Mutating a minibinder against a bacterial ASCH domain

The target was a bacterial ASCH domain-containing protein, possibly a single domain of it. Its binding site spanned helices, neighboring loops and a bit of strand, mixing hydrophobic side chains with exposed aspartates. The binder was a helical miniprotein of 69 residues.

Target sequence: MVAYNFKPQFAGPVERGEKTQTIRRTGKRRHARPGDTLQLYTGMRTKSCRLLALVKCSNTWAIEIRPDGRVYLDGELLNDVDQVQQLVQDDGFGDIPEFLWFFCPASEHFKGVLIKWEALDDA

Starting binder sequence: QSEATRRARQIAAFVYNMLRLNPGDPDTERKIERLIRTLSGEAAAFARRKLRQFRRFRRRLERGEVSAD

All structures and binding outcomes here were estimated by computation, and none was measured.

At the start, the binder's first helix ran from the target's Trp101, past Ile96 and Asp68, to Leu77 and Asn79. Its second helix faced the target's Asp80, Val81 and Asp82. Each variant was made from, and compared with, the best design so far, which I call the template.

My read on the first mutation, Glu3Lys, was no real difference in predicted affinity. Near the beginning of the binder's first helix, glutamate and lysine both rested against the target's Trp101. Each has a stem of methylene groups that can lie on an aromatic ring, which may be why reversing the charge mattered so little. The template kept Glu3.

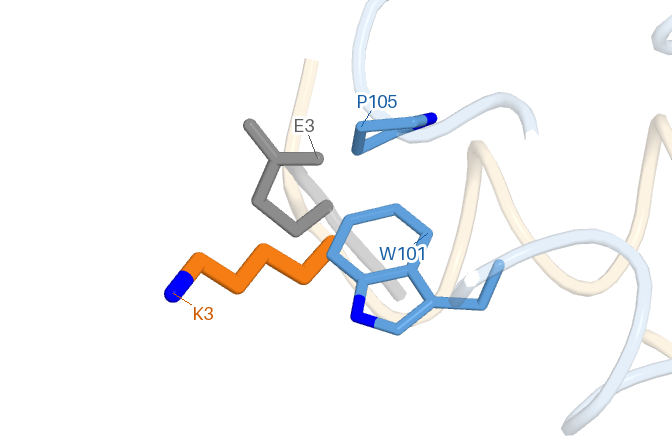
Glu3Lys beside the target's Trp101 and Pro105, with the old side chain in gray, the new one in orange and target residues in blue. The close-ups each come from a single predicted structure, whose polar contacts are dashed; a bond that most other predictions lack is treated as absent in the text.

The Arg34Asn variant was predicted to bind about as tightly as the template. Arg34, on the second helix, had formed a salt bridge with the target's Asp82, whereas the short, neutral asparagine made no lasting contact. That bridge apparently contributed little, as is common for charge pairs exposed to water. The mutation was not kept.

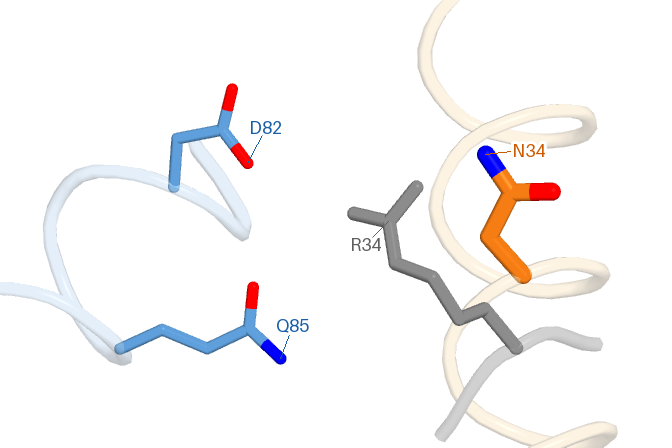
Arg34Asn with the target's Asp82 and Gln85.

Within the binder, Lys31Tyr + Ile32Lys + Leu39Asn sharply decreased the predicted affinity, and the variant could not be placed reliably on the target. In the template, Lys31 had paired with the target's Asp80 and Asp82, Ile32 had leaned on Val81, and Leu39, in a loop, had grazed Pro97. Removing a well-placed charge or making either hydrophobic position polar could each have hurt, but the blame could not be divided. The set was dropped.

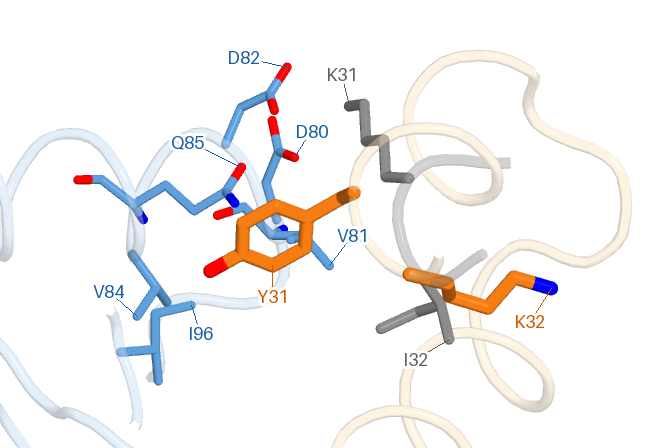
Lys31Tyr and Ile32Lys, with the variant laid onto the earlier design's pose, near the target's Asp80, Val81, Asp82 and Ile96.

Modelling Phe14Val suggested far poorer binding. Phe14 sat in the middle of the first helix, its ring against the target's Gly69, Val84 and Ile96 and its backbone hydrogen bonded to that of Asp68. With valine, no dependable binding position emerged. Valine probably fell short of that hydrophobic surface, and its branched shape also suits helices less well. Phe14 stayed.

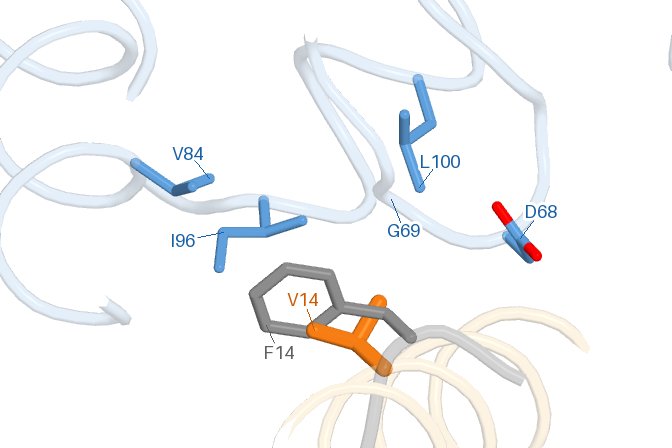
Phe14Val with the target's Asp68, Gly69, Val84, Ile96 and Leu100.

Under Phe14Tyr, predicted affinity went down steeply, and the binder's placement was again uncertain. Tyrosine adds only a hydroxyl to the ring, but next to the target's Val84 and Ile96 that group may have lacked both room and a hydrogen bond partner. Together with the valine result, this suggested a snug, nonpolar pocket. The template was unchanged.

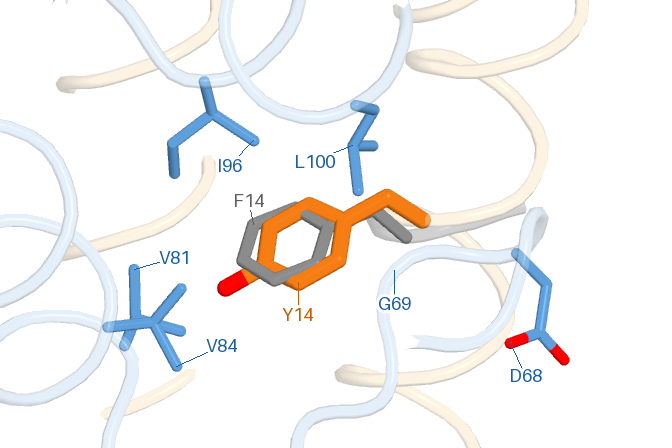
Phe14Tyr with the target's Asp68, Gly69, Val81, Val84, Ile96 and Leu100.

For the binder carrying Gln10Met, the predicted association was favored over the template. Glutamine, a turn before Phe14, had hydrogen bonded to the backbone of the target's Pro67 and Cys104. Methionine nestled against those same residues and also reached Leu100 and Trp101. Burying a flexible, nonpolar side chain there seemingly outweighed the lost hydrogen bonds, including one from the binder's Asn17 to the side chain of the target's Asp68. This variant became the template.

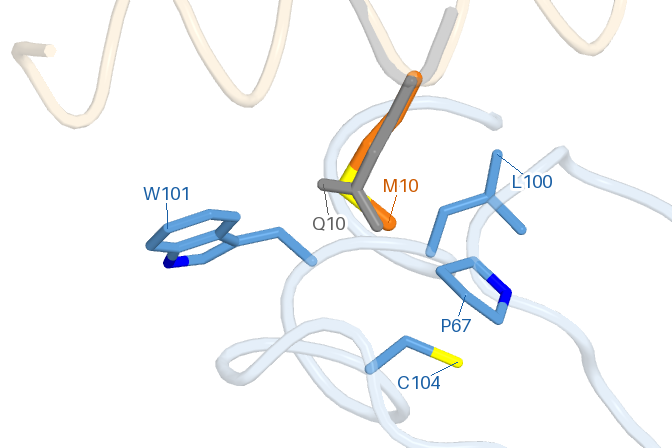
Gln10Met with the target's Pro67, Leu100, Trp101 and Cys104.

My read on Lys31Arg was a large loss in predicted affinity. Lysine had bridged the target's Asp80 and Asp82 while lying across Val81. Arginine kept the Val81 contact and the Asp82 salt bridge but lost Asp80, and the return of the hydrogen bond between the binder's Asn17 and the target's Asp68 did not compensate. Lysine's compact charged tip may have fitted between the aspartates better than arginine's broad, flat one. Lys31 remained.

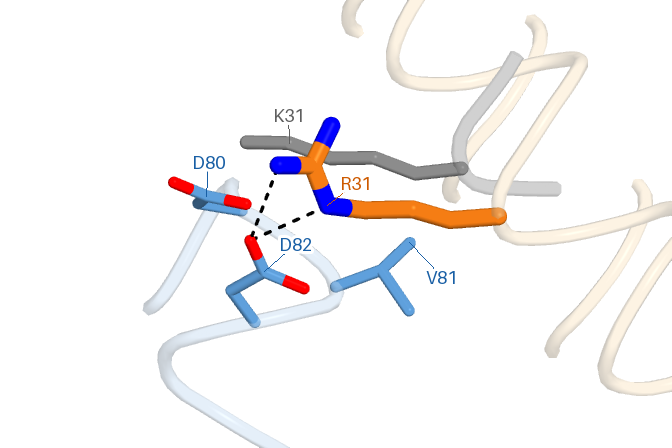
Lys31Arg with the target's Asp80, Val81 and Asp82.

The Arg7Lys variant was predicted to bind more tightly than the template. Both side chains lay against the target's Trp101, so the local contacts offered no clear explanation. Elsewhere, the binder's Leu35 came into contact with the target's Ile96, perhaps reflecting a small shift in how the helices sat. Lys7 joined Met10 in the template.

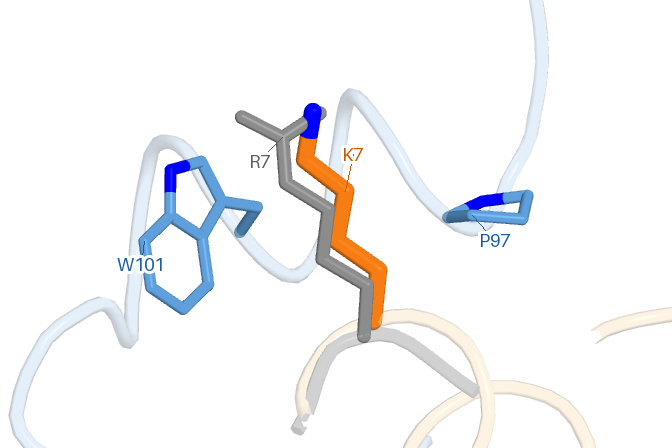
Arg7Lys with the target's Pro97 and Trp101.

Making Glu3Ala + Lys7Arg + Asn17Tyr in the binder greatly decreased its computed affinity. Ala3 only skimmed the target's Trp101. The restored Arg7 touched Pro97 and Trp101 and formed a salt bridge with Asp95, while Tyr17 traded asparagine's hydrogen bond to the Asp68 backbone for contact with Arg70. The binder's Ile11 and Leu35 both came away from Ile96. Undoing Arg7Lys plausibly cost something, though the other mutations were not tested alone. New contacts at the edge evidently did not cover the losses, and the set was discarded.

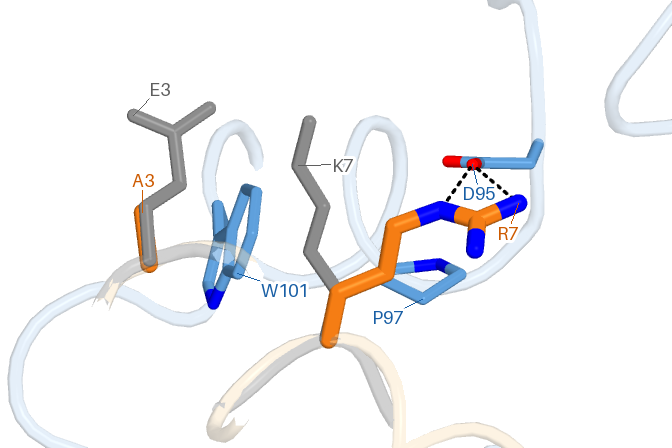
Lys7Arg and Glu3Ala, with the old binder laid onto the new pose, near the target's Asp95, Pro97 and Trp101.

Modelling Glu3Phe + Arg6Val + Leu21Val suggested essentially unchanged binding. Phe3 and Val6 both maintained contact with the target's Trp101, although Arg6's hydrogen bond to the Pro105 backbone disappeared. At the far end of the helix, Val21 still met Leu77, and the binder's Asn17 picked up Arg70. Either the ends of this helix were tolerant or gains and losses canceled. None of these mutations was adopted.

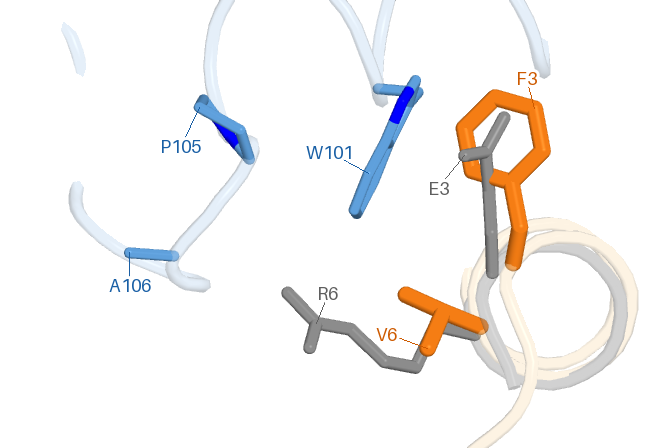
Arg6Val and Glu3Phe with the target's Trp101, Pro105 and Ala106.

Under Leu35Phe, predicted affinity fell a long way. On the second helix, phenylalanine touched the target's Ile96 just as leucine had, but it gained no new partner, and the binder's Ile11 lost its own contact with Ile96. Among these particular neighbors, the larger ring may have had too little room to settle. The template kept Leu35.

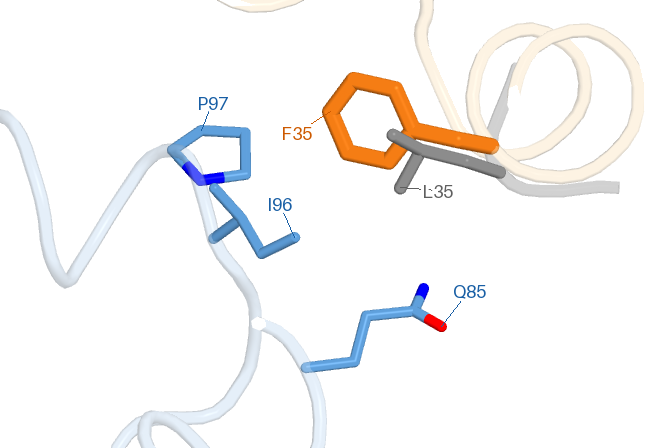
Leu35Phe with the target's Gln85, Ile96 and Pro97.

For the binder carrying Ala13Asn, the modelled association was disfavored relative to the template. Alanine and asparagine both sat against the target's Asp68, with no new hydrogen bond to show for the polar group. The binder's Asn17 gained contact with Arg70, but its Met10 slipped off Cys104. The bigger side chain may have nudged the first helix out of place, and asparagine is also a poorer helix former. Ala13 was retained.

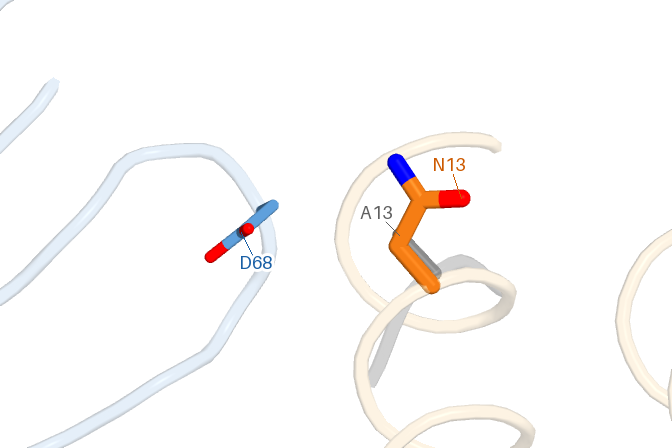
Ala13Asn with the target's Asp68.

My read on Met18Ile + Leu35Phe + Ala43Met was a gain in predicted affinity. Met18, on the first helix, had covered the target's Asn79, Asp80 and Val81, whereas isoleucine touched only Asn79. Phe35 now spread across Val81, Ile96 and Pro97, and Met43 reached Pro97 from the third helix, where alanine had made no stable contact. The binder's Phe14 added Val81 and Leu100 and its Lys7 added Pro97, while Ile11 left Ile96 and Ile32 left Val81.

Since Leu35Phe alone had done so badly, its effect evidently depended on its companions. One possibility is that the shorter Ile18 freed space around the target's Val81 for both phenylalanines, but no variant separated its role from that of Met43. All three mutations entered the template.

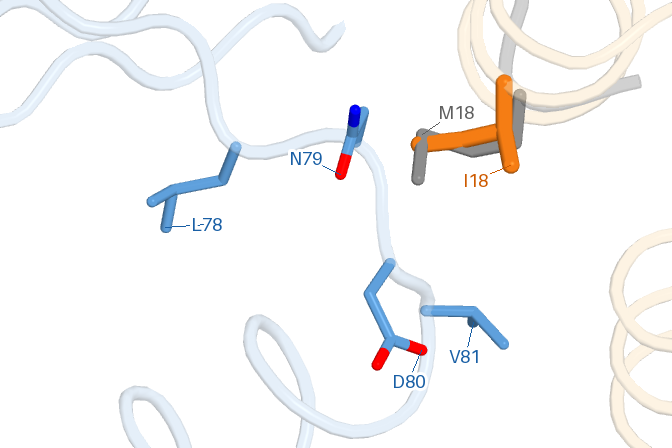
Met18Ile with the target's Leu78, Asn79, Asp80 and Val81.

The Leu21Ile variant was expected to bind about as tightly as the template. Both isomers lay against the target's Leu77 and Asn79 at the end of the first helix. As with the earlier valine, this position seemed to accept aliphatic side chains of different shapes. Leu21 stayed.

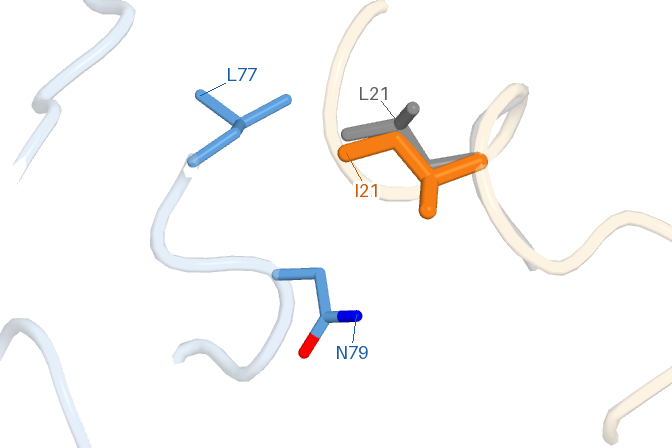
Leu21Ile with the target's Leu77 and Asn79.

Within the binder, Phe35Met strongly decreased the predicted affinity. Methionine merely brushed the target's Val81 and Gln85, giving up the ring's close fit against Val81, Ile96 and Pro97. The binder's Ile11, Ile32 and Leu39 made contact with that patch instead, but Phe14 lost Leu100 and Asn17 lost Arg70. A flexible chain apparently could not replace the broad ring in this rearranged interface, so Phe35 was kept.

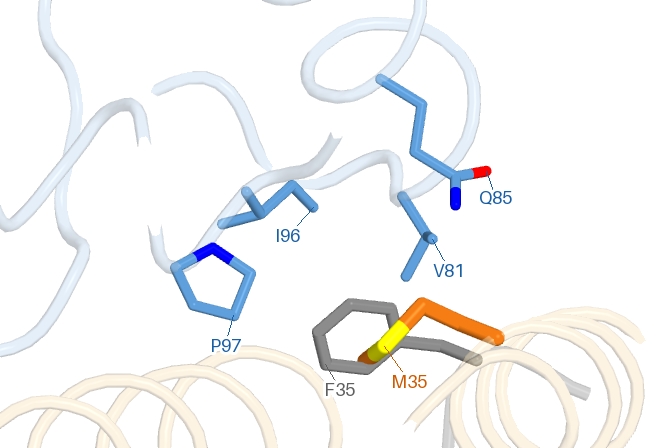
Phe35Met with the target's Val81, Gln85, Ile96 and Pro97.

Modelling Phe35Val also suggested much poorer binding. Valine made only glancing contact with the target's Val81, Gln85 and Ile96. The binder's Ile11 and Ile32 returned to Ile96 and Val81, and its Asn17 swapped Arg70 for a hydrogen bond to the Asp68 side chain, but Phe14 lost both Val81 and Leu100. With either replacement, then, Phe14 lost contact too, hinting that the ring at position 35 helped seat it. The mutation was rejected.

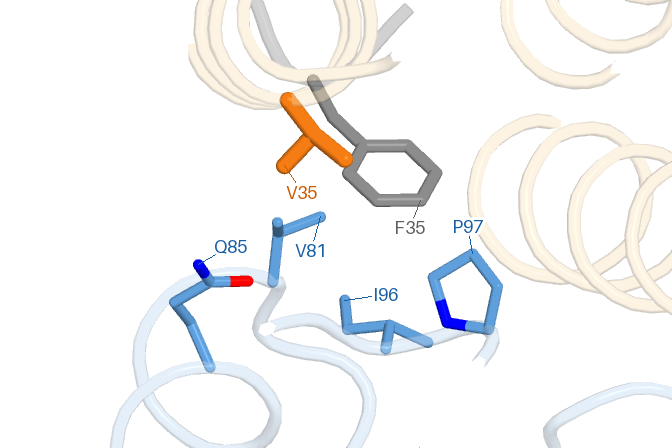
Phe35Val with the target's Val81, Gln85, Ile96 and Pro97.

The best design overall carried Arg7Lys + Gln10Met + Met18Ile + Leu35Phe + Ala43Met. It was predicted to bind far better than the starting binder, with a confidently modelled interface.

Final binder sequence: QSEATRKARMIAAFVYNILRLNPGDPDTERKIERFIRTLSGEMAAFARRKLRQFRRFRRRLERGEVSAD

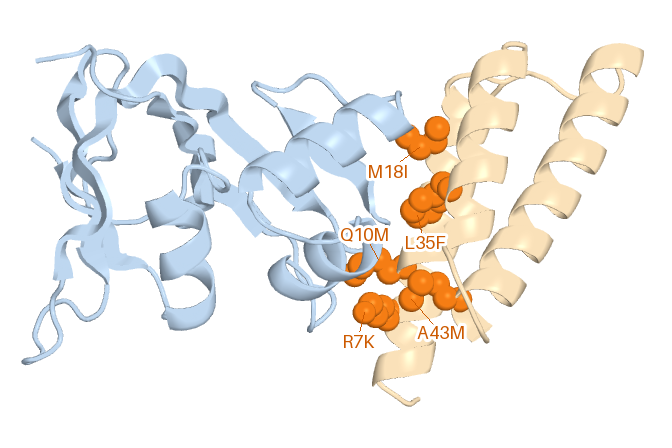
The whole final complex, with the target in pale blue, the binder in pale orange and side chains that differ from the start as orange spheres.

For this target, the predictions favored a closely fitted hydrophobic center. That meant phenylalanine at binder position 14, against the target's Val81, Val84, Ile96 and Leu100, and methionine at position 10, among Pro67, Leu100, Trp101 and Cys104. Phenylalanine at position 35, over Val81, Ile96 and Pro97, was favored only in the company of Ile18 and Met43. Around that center, the predictions preferred lysine to arginine both at position 31, between the target's Asp80 and Asp82, and at position 7, beside Trp101, with a small alanine at position 13 facing Asp68. Binder positions 3, 21 and 34, and possibly 6, appeared more forgiving. The changes to avoid were shrinking either phenylalanine once it was seated, adding a hydroxyl at position 14, giving up the salt bridge to the target's Asp80, and enlarging position 35 without adjusting the residues around it.